Mutating a minibinder against a Vagococcus resolvase HTH domain-containing protein

The target was a resolvase HTH domain-containing protein from Vagococcus: MKIGFIRGLTVNAEMANSCDKIIFADDTKGVSQAITAFIDEYAEEELFFQSLVELRLQISQMLPILEKANERCVTIRFIDKGHLPQLTDREYMRVLLGFSRQEKKIRSICTKESLARVRLEGTVIGRPAISTTTINEIRSLSHQHGKSIREVSAICGVSIGTVHKYAKK

The starting design was a 74-residue minibinder: GPTYPGPMISPKDKEGRLWAYYFVKRASGRIELIRVPYEEVPERIDRGDEIIIARSFAELERALQEEARAAAAQ

Predicted complex (target, then binder):
């Protein structure tokens, strides 16, 4: 059977004339999950999408869909490949998968850089000064009681780095 | 009582085949458009929970959008 997937409720004549059944998803939340479930349900059939524009998904959002299709050995047919009409469906999916993987890596790098910047800013700006009482306790446990840096850290409730900093004084 | 209009029948496709189209609203709320060969219409109409009859794709689209609006208003 030829099974199509449409995001929303708009009937497309090309899809209607190409497919024996069309599944309409009207829930914009979890559309990627709906598409991967569609691929799982109909993996033995010929699967059709109209276009990436019709799905309203960014390339990076296509990654779980494309990985599911690859896992199931499914070649999805795209009626409109946009600017790449010369590609076969298999070639088109390969191009999309490559770019979606690269885009995911770029976003992961950018997210890690943003989090590192927030941590550095929080450390410099918002970290409360350690109390004199805690500093004296670190020194007492380290010098007078012979506790290890890990033991002092656990007893005083401060980081190992903090213990190391203050135990030398 | 009201006359049942039957499923939508398309013009012949490029292979010369006639298709009948109908909409099914499943119990889950999922909407499906199904086509069957015209010759198979009485034997192939899916026994969904609700069948929406339309005479054109534009009418079918309007009916779907009204169903979605009605569902959202609940």
């Amino acid at each position: 059977m030829k099974i199509g997937f449409i995001r929303g409720l708009t009937v497309n004549a090309e899809m209607a004339n190409s497919c024996d059944k069309i599944i309409f998803a009207d829930d914009t939340k979890g559309v990627s999950q709906a598409i991967t479930a569609f691929i799982d349900e109909y993996a033995e059939e010929e699967l059709f999408f109209q276009s990436l524009v019709e799905l309203r998904l960014q390339i990076s959002q296509m990654l779980p869909i494309l990985e599911k299709a690859n896992e199931r050995c499914v070649t999805i047919r795209f009626i409109d490949k946009g600017h790449l009409p010369q590609l076969t469906d298999r070639e088109y999916m390969r191009v999309l998968l490559g770019f979606s993987r690269q885009e995911k890596k770029i976003r992961s790098i950018c997210t890690k850089e943003s989090l590192a910047r927030v941590r550095l800013e929080g450390t410099v700006i918002g970290r409360p000064a350690i109390s004199t009482t805690t500093i004296n306790e670190i020194r007492s446990l380290s010098h007078q009681h012979g506790k290890s840096i890990r033991e002092v850290s656990a007893i005083c409730g401060v980081s190992i780095g903090t213990v190391h900093k203050y135990a030398k004084k | 009582g009201p006359t049942y209009p039957g499923p939508m029948i398309s013009p012949k496709d490029k292979e010369g085949r006639l298709w009948a189209y109908y909409f099914v609203k499943r119990a889950s709320g999922r909407i499906e458009l199904i086509r069957v060969p015209y010759e198979e219409v009485p034997e192939r109409i899916d026994r969904g929970d609700e069948i929406i009859i339309a005479r054109s794709f534009a009418e079918l689209e309007r009916a779907l959008q009204e169903e979605a609006r009605a569902a959202a208003a609940q």

The site centred on the target strand K21 to F24, which paired with the binder's third strand, R30 to R35. The binder's second strand and helix covered neighbouring target residues, including L9, V11, A13 and A16. All structures and binding effects described here came from computation, not experiment. Every mutation was in the binder, and each mutant was built from and compared with the incumbent, the best design at that point.

R35S replaced a third-strand arginine that formed a salt bridge with target D20 and hydrogen bonds to the backbone of target N17 and C19. Predicted binding was far worse than that of the incumbent. No reliable pose emerged, but serine was probably too short for those hydrogen bonds, and it lacked the charge.

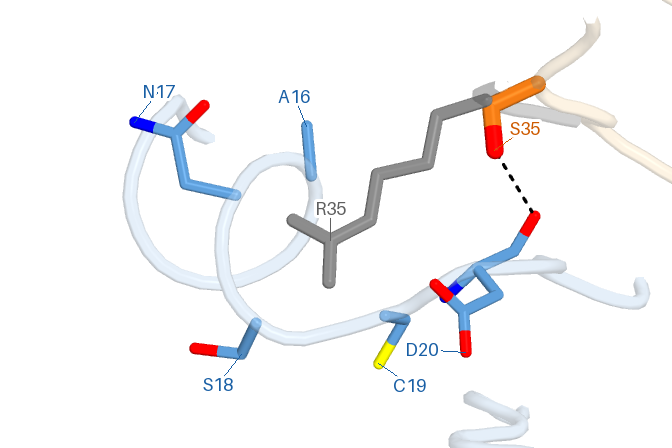
R35S beside target N17, C19 and D20, with the old side chain gray, the new one orange and target residues blue. Each close-up shows one of several predicted models, with close polar atoms joined by dashes; the discussion ignores those that don't recur across predictions.

F23I, E32K and L64F came together. Second-strand F23 had rested on target F24, third-strand E32 had formed a salt bridge with target K21, and helical L64 had touched target L9 and F24. The mutant was expected to bind much less tightly. Its placement was uncertain. A lysine facing target K21 may have been repelled, though that mutation was not isolated.

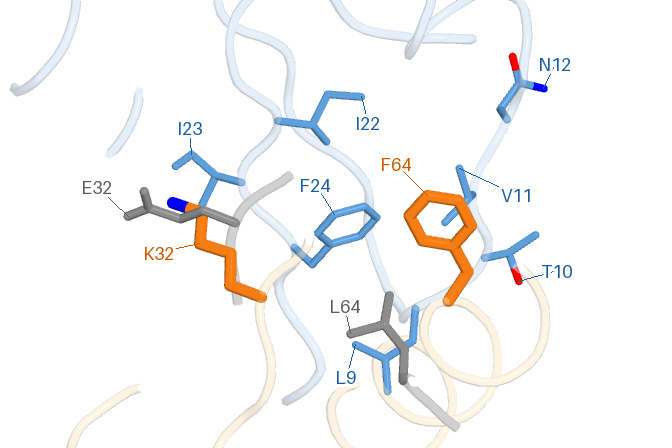
L64F and E32K, overlaid on the earlier pose, near target L9, I23 and F24.

I34T changed a third-strand residue that lay against target K21. Modelled binding was weaker, with no dependable pose. Threonine presumably offered less nonpolar surface to the hydrocarbon stem of that lysine.

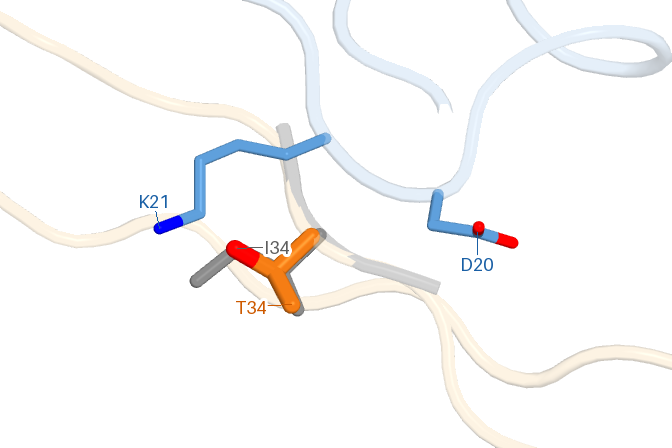
I34T beside target D20 and K21.

L33V shortened a third-strand leucine that shared a backbone hydrogen bond with target I22 and nestled against target I22 and F24. Predicted binding worsened. The new contacts were unclear, but valine, although well suited to strands, may not have reached far enough into this hydrophobic patch.

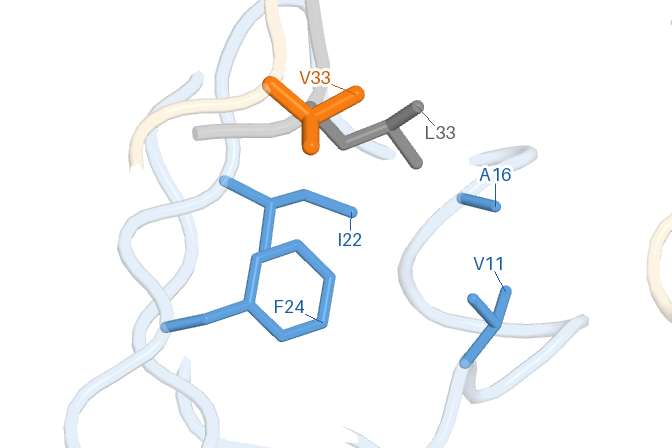
L33V with target V11, A16, I22 and F24.

Y21M, E32K and L64T were combined next. Second-strand Y21 had hydrogen bonded to target N17 and the backbone of target A16, while E32 met target K21 and L64 met target L9 and F24. Computed binding was far worse than the incumbent's, and the complex was poorly defined. Lost hydrogen bonds, charge repulsion and reduced hydrophobic contact could each have contributed.

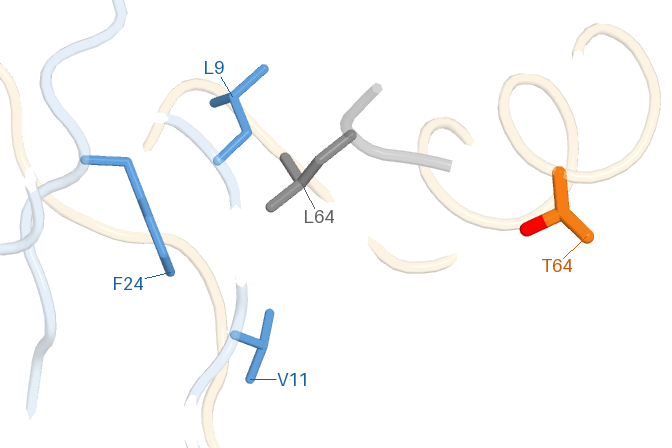
L64T, overlaid on the earlier pose, near target L9, V11 and F24.

R35Q, E61R and L64A changed the arginine paired with target D20 and two helix residues, E61 on target T10 and L64 on target L9 and F24. This binder was expected to bind much less tightly. It had no trustworthy pose. Losing the salt bridge would fit the R35S result, but the helix mutations might also have mattered.

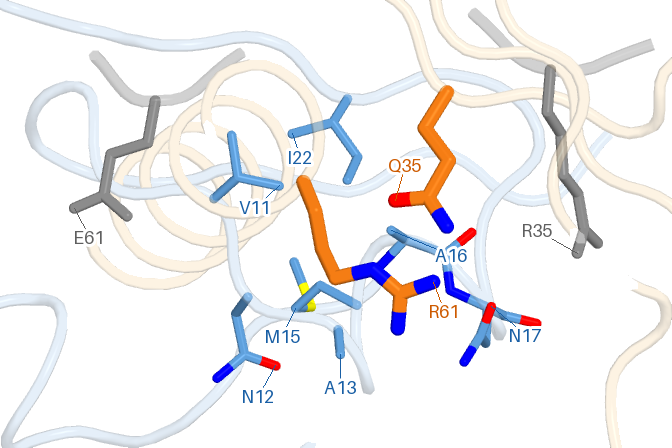
R35Q and E61R, overlaid on the earlier pose, near target V11, N12, A16 and N17.

Y21L removed the tyrosine that leaned on target A16 and hydrogen bonded to it and to target N17. Predicted binding was weaker. The geometry was unresolved, but a leucine side chain cannot make hydrogen bonds, which was a likely cost.

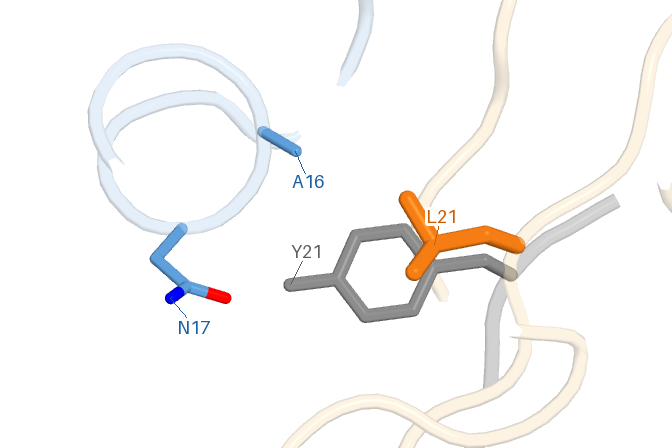
Y21L beside target A16 and N17.

F23A, I34V and E61A trimmed side chains that had touched target F24, K21 and T10, respectively. Modelled binding worsened, leaving no clear pose. Reduced contact area was a plausible cause, though no single mutation could be blamed.

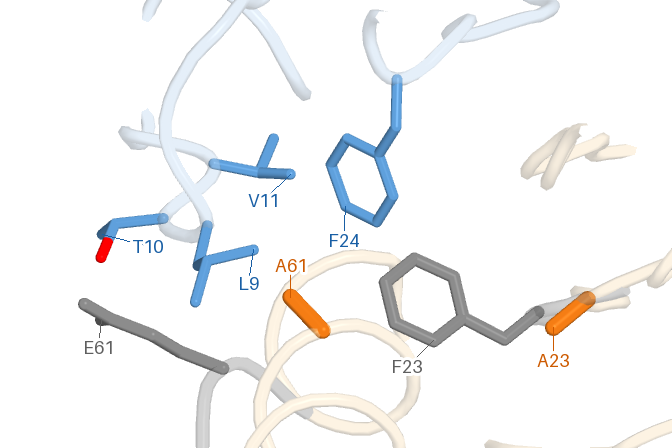
E61A and F23A with target L9, T10, V11 and F24.

L33N put an amide in place of the leucine on target I22 and F24. Predicted binding was far worse than that of the incumbent. No contacts could be assigned, but a polar group probably suited this greasy patch even less than the smaller valine had.

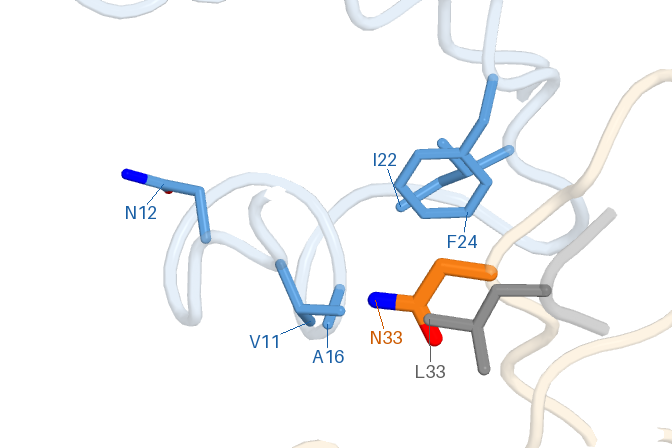
L33N, overlaid on the earlier pose, near target V11, A16, I22 and F24.

F23L exchanged the second-strand ring lying on target F24 for a smaller aliphatic side chain. The binder was expected to bind much more tightly, and this mutant became the incumbent. L23 had no consistent target contact. Elsewhere, binder R30 gained a hydrogen bond to target Y42 and binder Q65 settled against target L9, while binder I31 lost its backbone hydrogen bond with target F24. Removing the ring may have let the interface reseat, although the contacts did not clearly explain so large a gain.

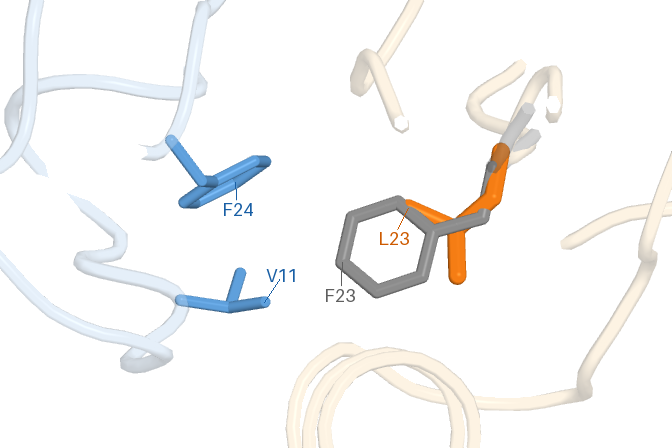
F23L beside target V11 and F24.

With F23L carried forward, I34E, F57I and L64M altered the strand contact with target K21, the helix ring on target V11, A13 and A16, and the leucine on target L9 and F24. Computed binding was much weaker. Without a credible pose, I could only suspect that reshaping these nonpolar contacts cost more than a glutamate near target K21 could repay.

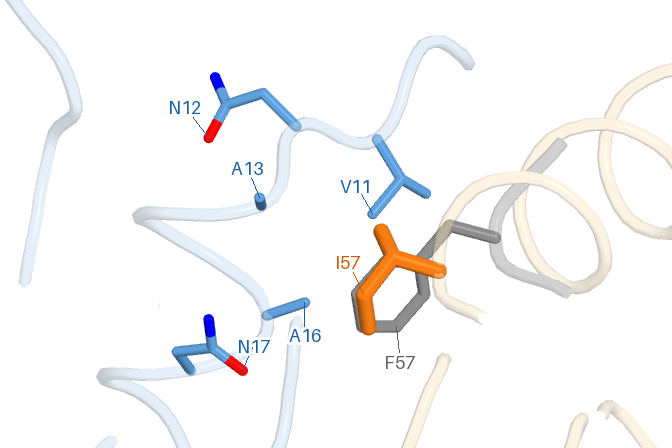
F57I with target V11, A13 and A16.

P5F, Y21I and F57E changed a first-strand proline with no lasting target contact, the tyrosine on target A16 and N17, and the ring on target V11, A13 and A16. Predicted binding worsened sharply, and the placement was unreliable. Losing the tyrosine's hydrogen bonds would agree with Y21L, but the effects could not be separated.

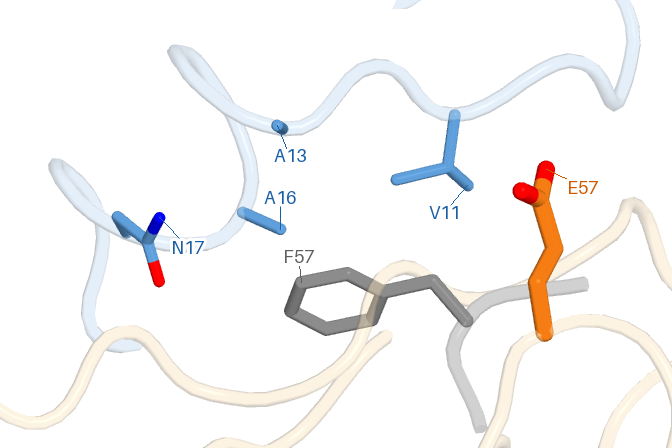
F57E with target V11, A13, A16 and N17.

Y21F, R30K and L33D removed the tyrosine hydroxyl near target A16 and N17, swapped the arginine touching target I23, E41 and Y42, and replaced the leucine on target I22 and F24. Modelled binding was far worse than the incumbent's, with no settled pose. Given L33N, a charge in the hydrophobic patch was a reasonable suspect, though not the only one.

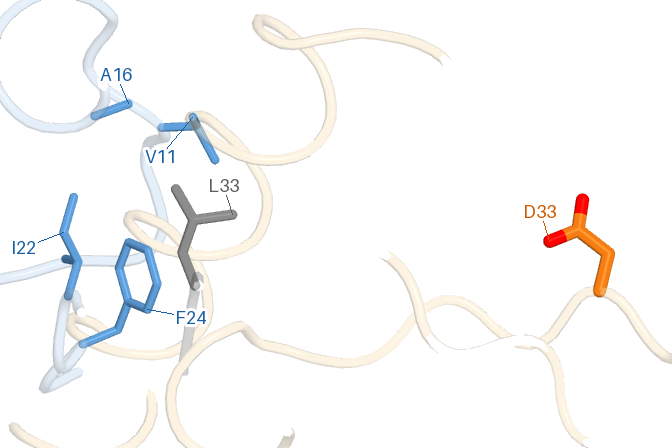
L33D, overlaid on the earlier pose, near target V11, A16, I22 and F24.

L33T, R35V and Q65F changed the leucine on target I22 and F24, the arginine on target D20, and a helix glutamine hydrogen bonded to the backbone of target L9. The mutant was expected to bind much less tightly. Its contacts were indeterminate, but the loss fitted the earlier single mutations at binder positions 33 and 35.

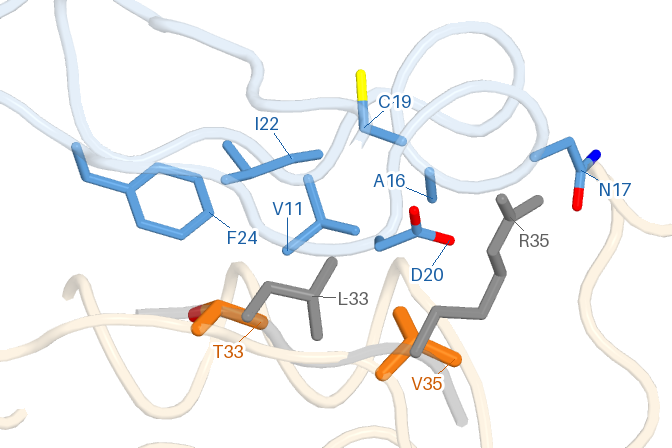
R35V and L33T, overlaid on the earlier pose, near target N17, D20, I22 and F24.

Y21I, I31V and L64F replaced the tyrosine on target A16 and N17, a third-strand isoleucine that only grazed target I22 and F24, and the leucine on target L9 and F24. Predicted binding was much weaker, and no convincing pose appeared. The missing tyrosine and crowding by the new ring were both possible causes.

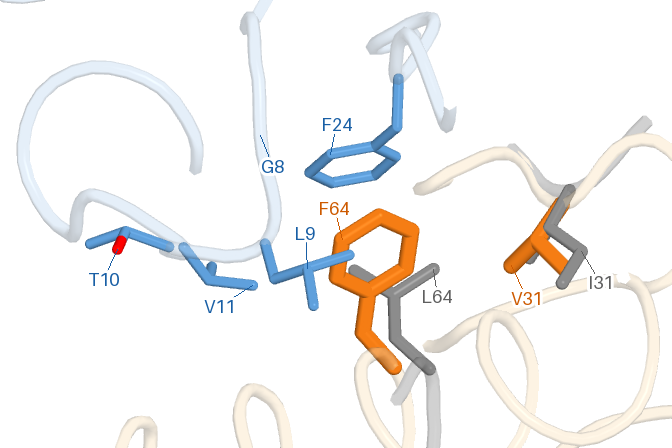
L64F and I31V with target L9, V11 and F24.

A68L enlarged a helix alanine that touched target L9. Computed binding worsened greatly. L68 still touched target L9, but binder Q65 lost its hydrogen bond to that residue's backbone. The extra bulk may have shifted the helix in this particular background, though that small contact change hardly accounted for the whole loss.

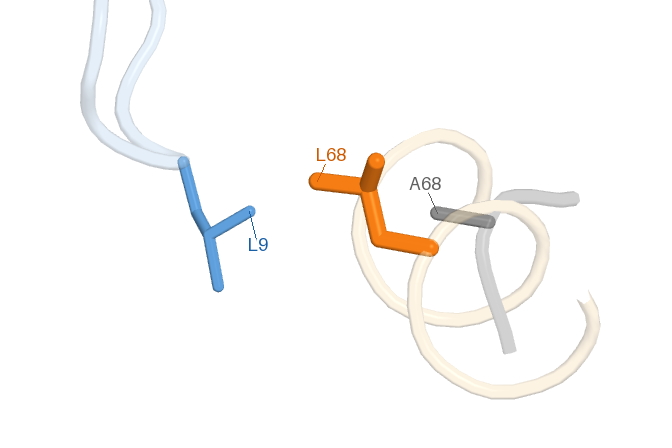
A68L beside target L9.

P5F, F57D and A68L were then combined. P5 had made no regular target contact, F57 had covered target V11, A13 and A16, and A68 had touched target L9. Predicted binding was better than that of the incumbent, so all three mutations were kept alongside F23L.

F5 still had no stable target contact. D57 touched target A13 and hydrogen bonded to target N17, and L68 now reached target L9, V11 and F24. Binder I31 regained its backbone hydrogen bond with target F24 and lay against it. Binder E61 moved from target T10 and V11 to N12, and binder E32 lost its packing against target K21 but kept the salt bridge. Perhaps a short polar residue at 57 let the helix sit so that L68 fitted. That remained an inference, since neither F57D nor P5F was tested alone.

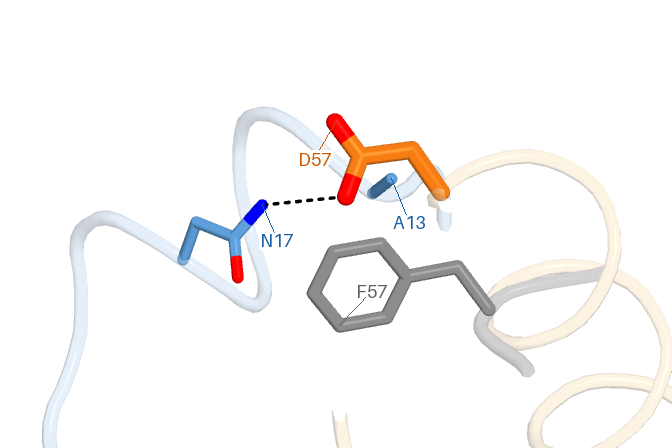
F57D beside target A13 and N17, with the old binder overlaid on the new pose.

L23Y, I34Y and R35W put aromatics in place of a leucine that just brushed target F24, the isoleucine on target K21, and the arginine bonded to target N17, C19 and D20. The binder was expected to bind much less tightly. It could not be placed reliably, but the lost arginine and added bulk along the paired strands were plausible reasons.

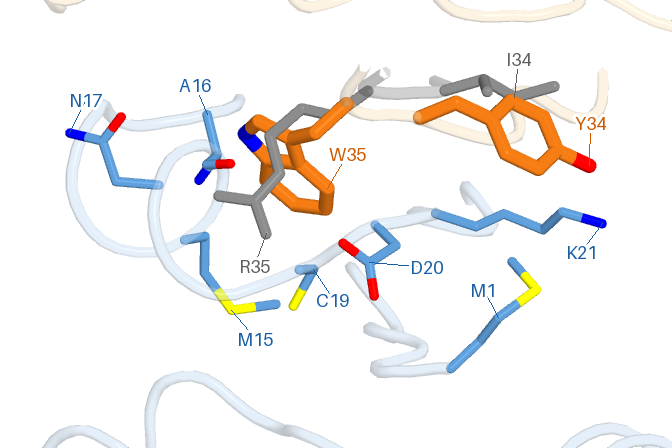
R35W and I34Y, overlaid on the earlier pose, near target N17, C19, D20 and K21.

The best design overall carried P5F, F23L, F57D and A68L. It had a confidently modelled interface and was predicted to bind far better than the start.

Its sequence was: GPTYFGPMISPKDKEGRLWAYYLVKRASGRIELIRVPYEEVPERIDRGDEIIIARSDAELERALQEELRAAAAQ

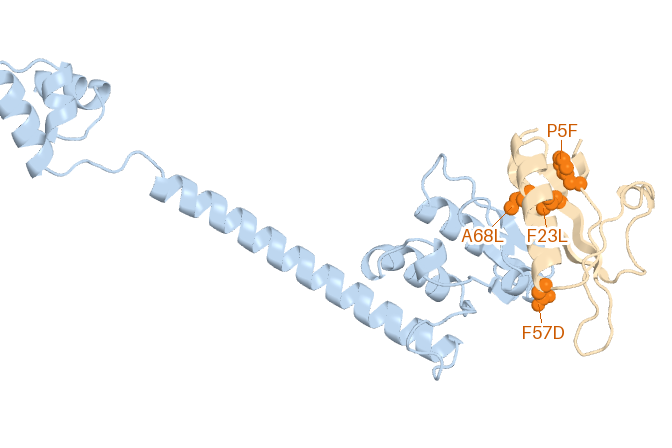
The final complex, with the target pale blue, the binder pale orange and side chains that differ from the start as orange spheres.

Against this target, the predictions favored a binder strand making backbone hydrogen bonds with target D20, I22 and F24. Single mutations gave the clearest support to four binder residues: R35 for target D20 and the nearby backbone, L33 for target I22 and F24, nonpolar I34 for target K21, and Y21 for hydrogen bonds to target A16 and N17. The final model also kept binder R30 and E32 opposite target E41 and K21, though those positions were only varied in combinations.

The predictions preferred leucine to phenylalanine at binder position 23. On the helix, they favored D57 near target N17, Q65 bonded to the target loop backbone and L68 against target L9, V11 and F24, but only as a set that included F5, since A68L alone was strongly disfavored. They argued against shorter or polar residues at 33, threonine at 34, and giving up the arginine at 35 or the tyrosine at 21.